User: The target is a uracil-DNA glycosylase-like domain-containing protein from Synergistaceae, possibly just one domain of it.

Its sequence: MKYSFAPIIDGSSRVLILGSLPGDRSLADARYYAHPRNAFWRILYGFWGETPPDDFGARYEYILRRRLALWDVVKCAARDGSSDGKIKDETPNEIPALLESHPGVSLILFNGGCAFAKYGKYFGAPQLPYRKLLSTSPTCAGRDEERRRMWHEALRLRFAENF

The starting minibinder, 76 residues long: SEAEELRELVEDASDEIDEVNKFLDDMEEEIKSGSASENGKAIVAFMKDEKKELNAEKAELQRRLRAAEEEEARQQ

Predicted complex (target, then binder):
């Protein structure tokens, strides 16, 4: 059984970033986007001309300071060991409830198409403005500049770059 | 080593595609049985297009892996 993390969010958050479910390295470390080759932190800090610190506590404070929020669409999923290979007992996070309790959020960014598709399965069309972005996963190879540009364009919908 | 990291990423990409296939199977069963939401067919179409991108990304990882394995062989 794989579980997503608690959301990183507070009353000042303007933009919610949603993944599908944490990757294996993130799960092992209990930290968002922890794989060294995951582009998320480099892209995010790079928008403001900075580089991510090693300390993940500092990264989460940065998320809140920049008025962002992090979560995943899937709360938990089990993988049956059978050869049939079907994912069983998938449960979504209660994203509509999170949004109701955080009315400052005005934009949703989906980190990858799978996050968007699963959101649609569980909740239907998003009721806020949104963007579907290329995944920051290290498996998303060959499109690094396109991905960086797409994420930065999405961030510009609510924030100004420093450079 | 870079080849070992790339082997892991190719495996992760394969697992991701397997998860997409399971998602598509489940959605198509829900559509067939009449239990899918109104947007079910659109979600299936979107995920089929997403799968094409995932396969292309896996192919790129496989190209990088072959290059890394060739480099390791030259350094023996």
């Amino acid at each position: 059984m794989k579980y997503s993390f608690a959301p990183i969010i507070d009353g000042s958050s303007r933009v919610l970033i949603l993944g599908s479910l944490p990757g294996d390295r993130s799960l092992a470390d209990a930290r968002y986007y922890a794989h060294p080759r995951n582009a998320f932190w480099r892209i995010l800090y790079g928008f403001w001309g900075e580089t991510p610190p090693d300390d993940f506590g500092a990264r989460y404070e940065y998320i809140l300071r920049r008025r962002l929020a992090l979560w995943d669409v899937v709360k938990c999923a089990a993988r049956d060991g059978s050869s049939d290979g079907k994912i069983k007992d998938e449960t979504p996070n209660e994203i509509p409830a999170l949004l109701e309790s955080h009315p400052g959020v005005s934009l949703i960014l989906f980190n990858g198409g799978c996050a968007f598709a699963k959101y649609g399965k569980y909740f239907g069309a998003p009721q806020l403005p949104y963007r579907k972005l290329l995944s920051t996963s290290p498996t998303c190879a060959g499109r690094d500049e396109e991905r960086r540009r797409m994420w930065h364009e999405a961030l510009r919908l609510r924030f100004a770059e420093n450079f | 080593s870079e080849a070992e990291e790339l082997r892991e990423l190719v495996e992760d990409a394969s697992d991701e595609i397997d998860e997409v296939n399971k998602f598509l199977d489940d959605m198509e069963e829900e559509i067939k049985s009449g239990s899918a939401s109104e947007n079910g067919k659109a979600i299936v179409a979107f995920m089929k297009d997403e799968k094409k991108e995932l396969n292309a990304e896996k192919a790129e990882l496989q190209r990088r892996l072959r290059a890394a394995e060739e480099e390791e062989a030259r350094q023996q």

Where does the binder sit?

Reply: Its two helices lie across a target helix spanning Gly113 to Lys121 and a target loop from Pro138 to Arg143, with the target's Arg25 and Arg37 offering salt bridges. All structures and outcomes here are computed predictions, untested by experiment.

User: What happens in the first trial, with tyrosine in place of Glu19 in the binder's first helix?

Reply: Computed binding goes down sharply. Glu19 only grazes the target's Arg79 and Ile87, yet with tyrosine the binder cannot be placed reliably. Such faint contacts do not explain the loss.

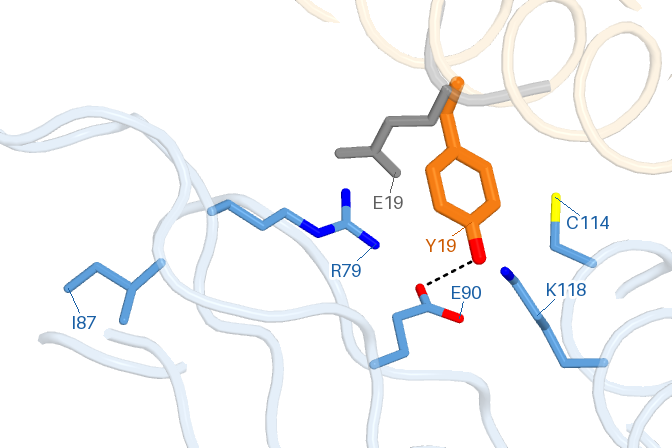
Tyrosine (orange) in place of Glu19 (gray), with target residues in blue, including Arg79, Ile87 and Glu90. Only one of the repeated predictions is pictured each time, with dashes for its possible hydrogen bonds; the text follows the consensus of the predictions, so the two can differ.

User: Back on the starting design, what about glycine in place of Glu8?

Reply: Predicted affinity decreases. The salt bridge to the target's Arg25 disappears, and binder Glu60 loses touch with target Ala141. Glycine probably costs both a charge pair and some helix stability.

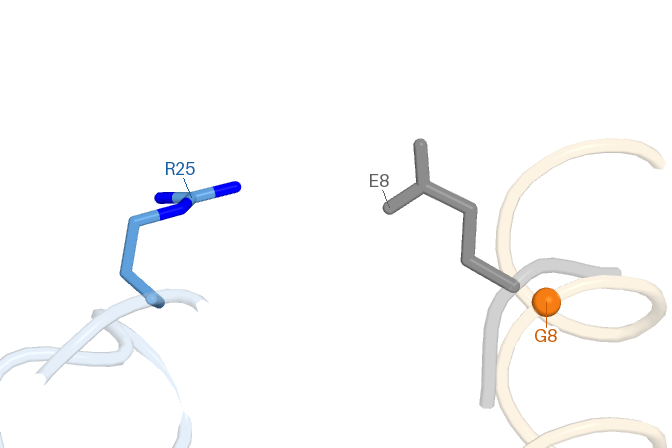
Glycine in place of Glu8, beside the target's Arg25.

User: And lysine in place of Glu30, together with methionine in place of Leu61?

Reply: The pair is computed to be very unfavorable, so the starting design remains the current lead. Glu30 brushes the target's Lys121, while Leu61, in the second helix, rests on its Thr139 and Ala141. The mutant has no dependable pose, and either charge repulsion or a poorer fit against the loop could be responsible.

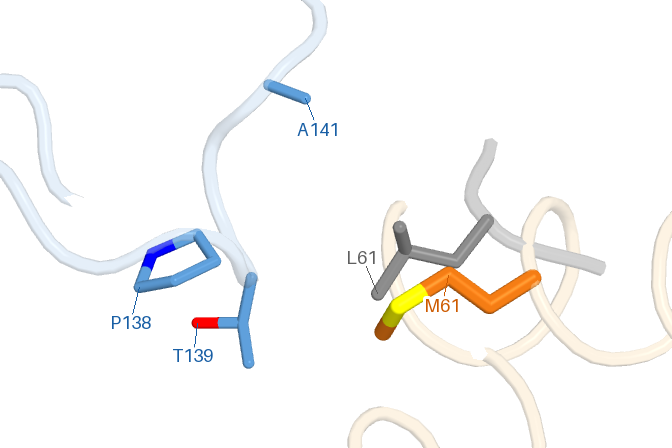
Methionine in place of Leu61, with the target's Pro138, Thr139 and Ala141.

User: How does phenylalanine in place of Glu53, in the second helix, fare?

Reply: It is predicted to boost binding, and this design becomes the current lead. Glu53 forms a salt bridge with the target's Arg143, whereas the ring lies against Leu134, Cys140 and that same arginine. Covering this partly nonpolar patch seems worth more than the charge pair. Binder Glu57 also gains hydrogen bonds to the target backbone at Ala141 and Gly142.

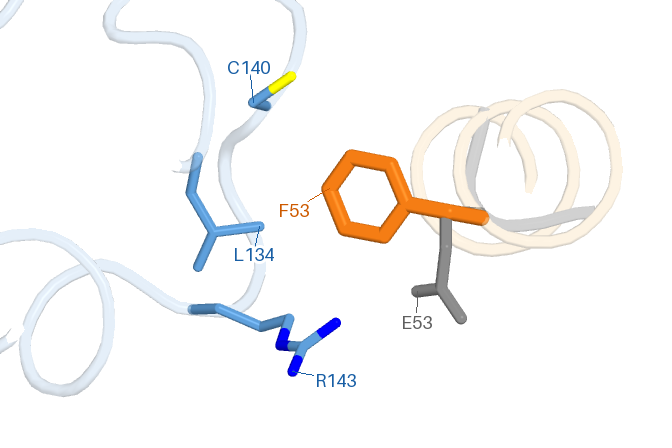
Phenylalanine in place of Glu53, with the target's Leu134, Cys140 and Arg143.

User: With Phe53 kept, what about leucine in place of both Asp26 and Ile43?

Reply: Predicted affinity decreases steeply. Leu26 reaches the target's Ile87, where aspartate has no steady partner, and Leu43 adds Lys121 to isoleucine's target contacts, Ala117 and Gly120. Binder Phe23, however, comes away from target Lys118. Extra contacts need not mean a better fit, and neither mutation can be blamed alone.

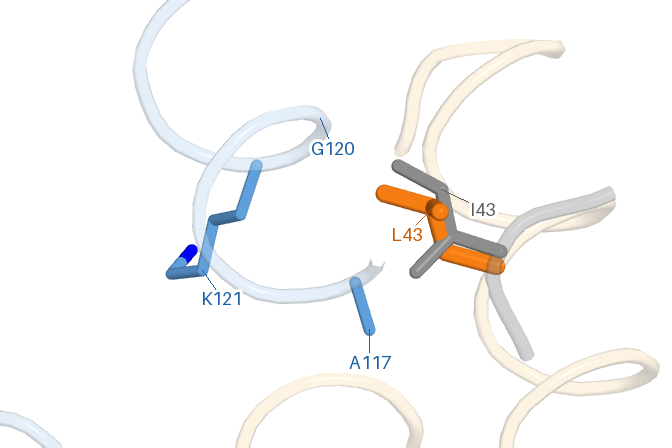
Leucine in place of Ile43, with the target's Ala117, Gly120 and Lys121.

User: What does arginine in place of Leu9 do?

Reply: It is predicted to diminish binding greatly. Leu9 sits against the target's Pro138, and with arginine no clear binding arrangement emerges. A positive charge may be unwelcome on this nonpolar surface, especially near the target's Arg37.

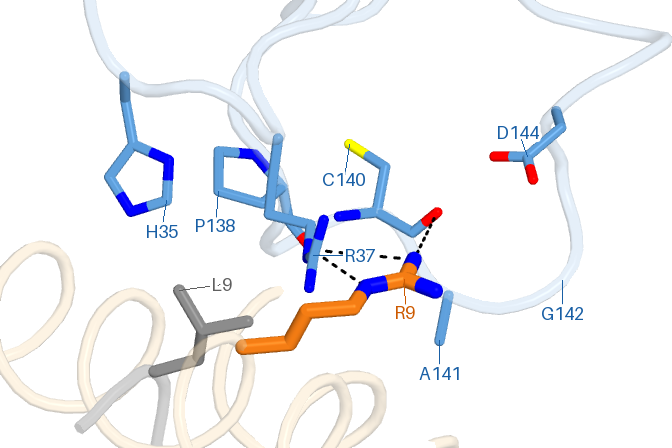
Arginine in place of Leu9, with target residues including His35, Arg37 and Pro138.

User: And serine in place of Leu61?

Reply: Computed binding goes far down. In the current lead, Leu61 leans on the target's Thr139; with serine, the binder's position becomes uncertain. This single mutation suggests that the loop needs more nonpolar bulk than serine supplies.

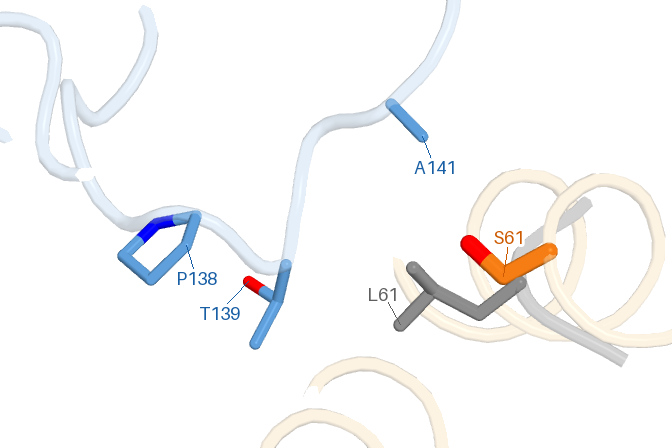
Serine in place of Leu61, beside the target's Pro138, Thr139 and Ala141.

User: What about aspartate in place of Glu50, plus isoleucine in place of Leu61?

Reply: Together they are computed to be strongly unfavorable. Glu50 touches the target's Gly113 and Leu61 its Thr139, but the mutant gives no trustworthy pose. Both mutations look conservative, yet aspartate shortens the reach and isoleucine branches closer to the backbone. Either might matter.

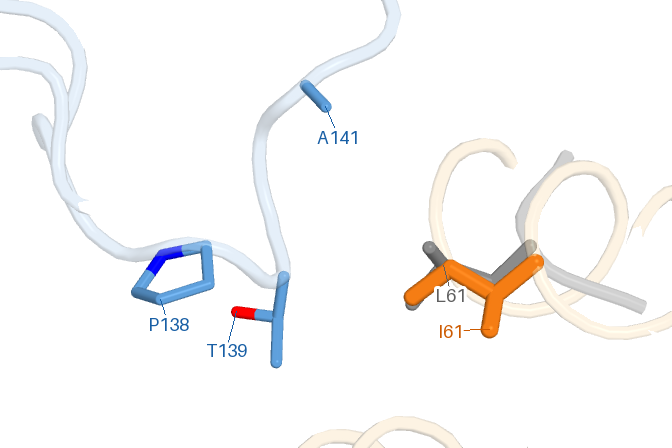
Isoleucine in place of Leu61, near the target's Pro138, Thr139 and Ala141.

User: How does tyrosine in place of Ile43 turn out?

Reply: Predicted affinity decreases. Isoleucine contacts the target's Ala117 and Gly120, while tyrosine reaches Phe116, Gly120 and Gly124 and hydrogen bonds to the Ala125 backbone. Meanwhile, binder Phe23 and Phe46 both lose target Ala117, and Phe46 also loses Gly113. The larger ring may lift its neighbors off the target helix.

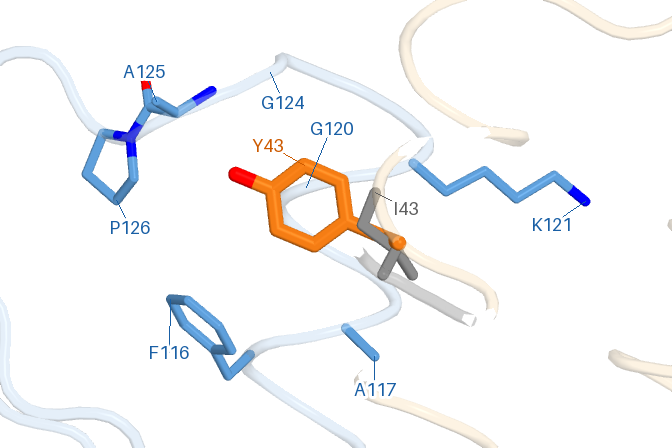
Tyrosine in place of Ile43, with target residues including Phe116, Gly120, Gly124 and Ala125.

User: In the loop between the binder's helices, what about histidine in place of Ser37?

Reply: Computed binding goes up, and His37 joins Phe53 in the current lead. Serine has no lasting target contact, but histidine hydrogen bonds to the backbone of the target's Tyr122 and nestles against Phe123 and Gly124. Binder Glu30 also gains a salt bridge to target Lys121, and binder Asn39 meets Gly124. The polar ring appears to extend the interface over the end of the target helix.

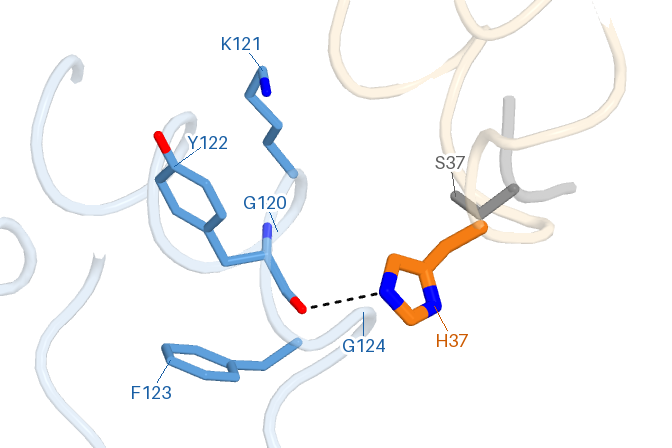
Histidine in place of Ser37, with target residues including Tyr122, Phe123 and Gly124.

User: On that design, what does asparagine in place of Glu57 do?

Reply: Predicted affinity stays about level, so Glu57 is kept. Glutamate touches the target's Cys140 and hydrogen bonds to the backbone of Ala141 and Gly142, whereas asparagine rests on Thr139. Binder Glu60 and Leu61 pick up Ala141 as binder Arg64 releases it, so gains may offset losses.

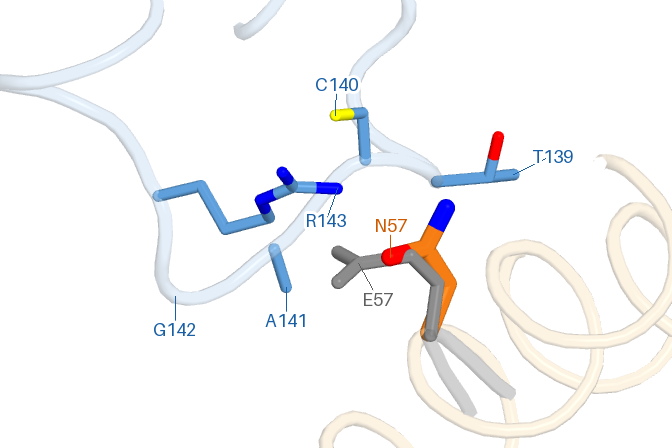
Asparagine in place of Glu57, along the target's Thr139 to Arg143.

User: And phenylalanine in place of Leu9, with glycine in place of Lys22?

Reply: This combination is predicted to diminish binding. Phe9 keeps the target's Pro138 and adds its His35 and Arg37, while position 22 only skims the target before and after. Hydrogen bonds from binder Glu16, Glu57 and Arg64 to the target loop are lost. The ring could be shifting the binder, or glycine could be loosening its helix.

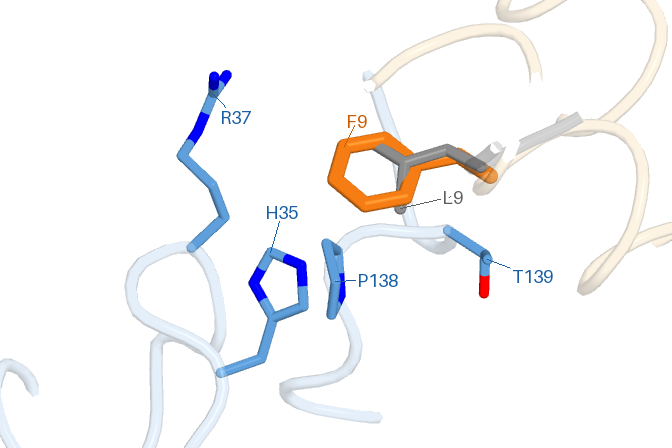
Phenylalanine in place of Leu9, with the target's His35, Arg37, Pro138 and Thr139.

User: What about tyrosine in place of Glu30 and asparagine in place of His37?

Reply: Computed binding goes down a long way. Neither new side chain holds on to the target, so the salt bridge to its Lys121 and the contacts with Tyr122 through Gly124 all vanish. That probably frees this end of the binder, though each mutation's share is unknown.

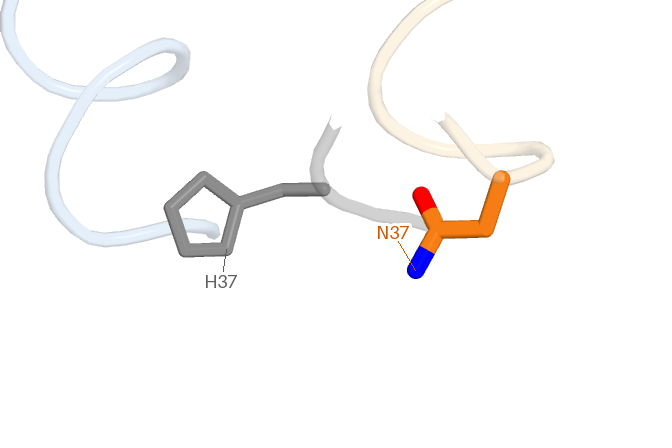
Asparagine in place of His37, with the old binder laid onto the new pose and no target residue close enough to draw.

User: And tryptophan in place of His37, by itself?

Reply: It is computed to be unfavorable. Tryptophan keeps the target's Gly124 but loses Phe123, and its backbone hydrogen bond goes to Gly120 instead of Tyr122. Binder Glu30 and Asn39 lose their contacts too. Histidine's smaller ring seems to fit this spot better.

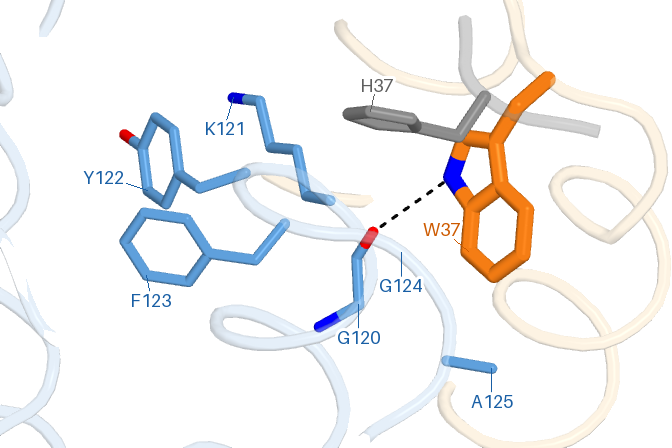
Tryptophan in place of His37, along the target's Gly120 to Ala125.

User: What comes of isoleucine in place of Leu9, with histidine in place of Glu50?

Reply: Predicted affinity increases, and both mutations enter the current lead. Ile9 retains the target's Pro138 and adds its Arg37 and Thr139, while His50 sits on Gly113 just as glutamate does. Binder Glu16 gains target Cys114 and Leu61 regains Ala141, although Phe53 and Glu57 leave Cys140. Snugger packing at position 9 or removal of the charge at 50 could help; the trial does not separate them.

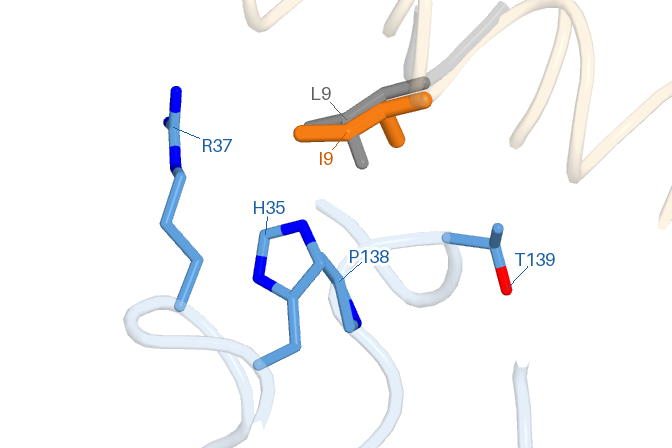
Isoleucine in place of Leu9, with the target's His35, Arg37, Pro138 and Thr139.

User: From there, what about asparagine in place of Phe46?

Reply: Computed binding goes down. Phe46 spreads over the target's Gly113, Phe116, Ala117 and Lys132, whereas asparagine hardly reaches Phe116 and Lys132. Small residues such as glycine and alanine leave a shallow surface that a broad ring probably covers better than a short amide.

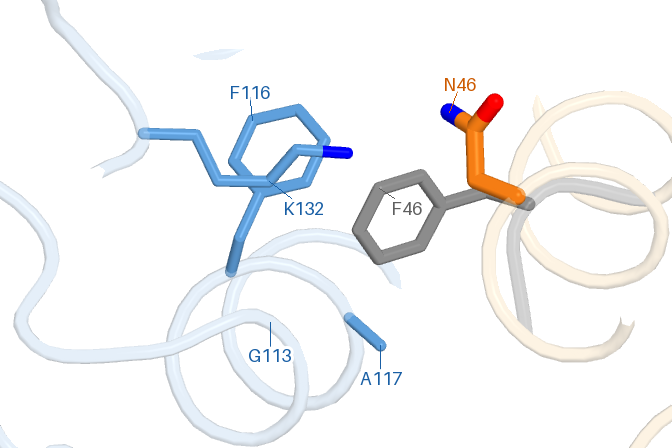
Asparagine in place of Phe46, with the target's Gly113, Phe116, Ala117 and Lys132.

User: How about leucine in place of Lys22 and valine in place of Ile43?

Reply: Computed binding is essentially unchanged, and neither is adopted. Leu22 keeps the target's Ile87 and adds Gly85, while Val43 holds Ala117 and Gly120 but loses Phe116. The mutations may each be neutral, or may cancel.

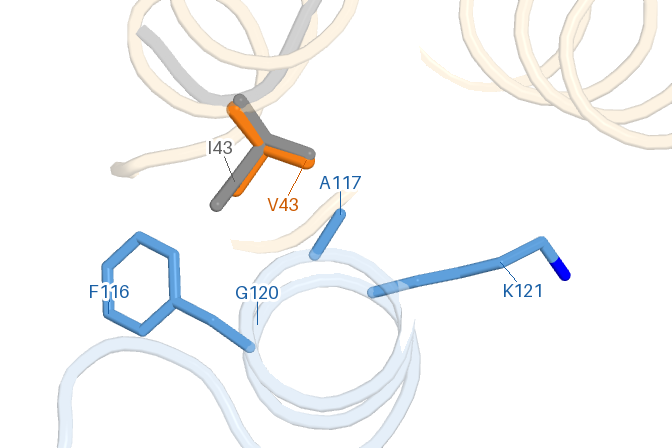
Valine in place of Ile43, with the target's Phe116, Ala117, Gly120 and Lys121.

User: And threonine in place of Ile43?

Reply: Predicted affinity holds about steady, so Ile43 stays. Of the target's Phe116, Ala117 and Gly120, threonine keeps only Ala117. Like valine and isoleucine, it branches right beside the backbone, which suggests that a compact shape matters more here than extensive contact.

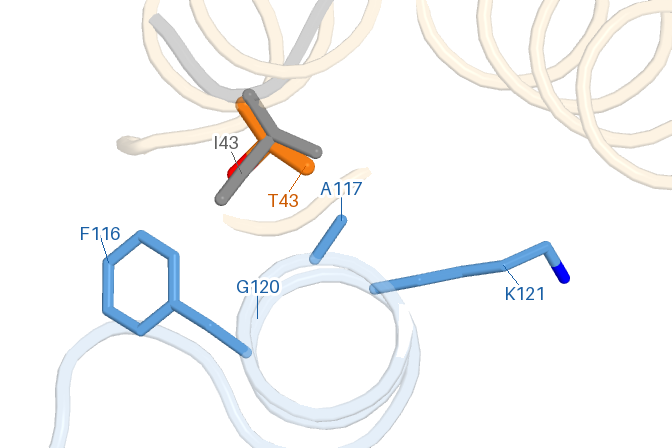
Threonine in place of Ile43, beside the target's Phe116, Ala117, Gly120 and Lys121.

User: What does lysine in place of Arg64 do?

Reply: It makes little difference to computed binding, and the current lead stands. Arginine lightly brushes the target's Ala141 and Gly142, and lysine just Ala141. Keeping the charge at a peripheral position plausibly disturbs little.

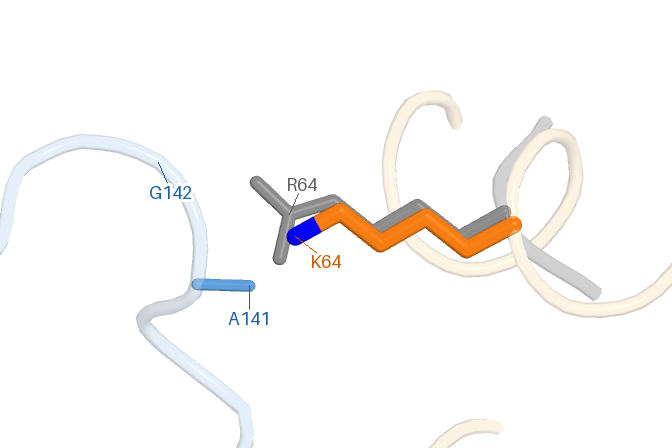
Lysine in place of Arg64, near the target's Ala141 and Gly142.

User: Which design is best overall?

Reply: The one with isoleucine in place of Leu9, histidine in place of both Ser37 and Glu50, and phenylalanine in place of Glu53. Its predicted affinity is far above that of the start, and its interface is modelled with confidence.

Its sequence: SEAEELREIVEDASDEIDEVNKFLDDMEEEIKSGSAHENGKAIVAFMKDHKKFLNAEKAELQRRLRAAEEEEARQQ

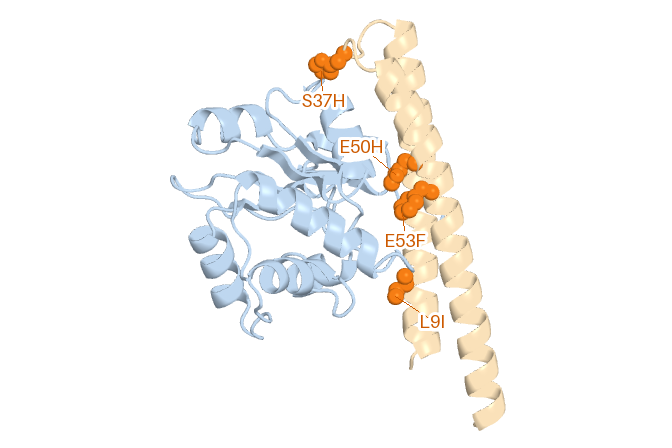
The whole final complex, with the target pale blue, the binder pale orange and side chains that differ from the start as orange spheres.

User: So what does this target want from a binder?

Reply: The predictions favor nonpolar cover for the target helix around Ala117, supplied by binder Phe23, Phe46 and Met47, with a compact branched residue at 43. Toward that helix's end, they favor histidine at binder position 37, bonded to the target backbone, alongside Glu30 paired with target Lys121.

Along the target's Pro138 to Arg143 loop, they favor an aliphatic residue at binder position 9, phenylalanine at 53 and leucine at 61. Ile9 and His50 are supported only as a pair. Positions 57 and 64 tolerate asparagine and lysine, respectively.

They argue against arginine at 9, tyrosine at 19 or 43, tryptophan at 37, glycine at 8, and small polar residues at 46 or 61. Added bulk seems to help predicted binding where it fills an available surface without displacing its neighbors' main contacts.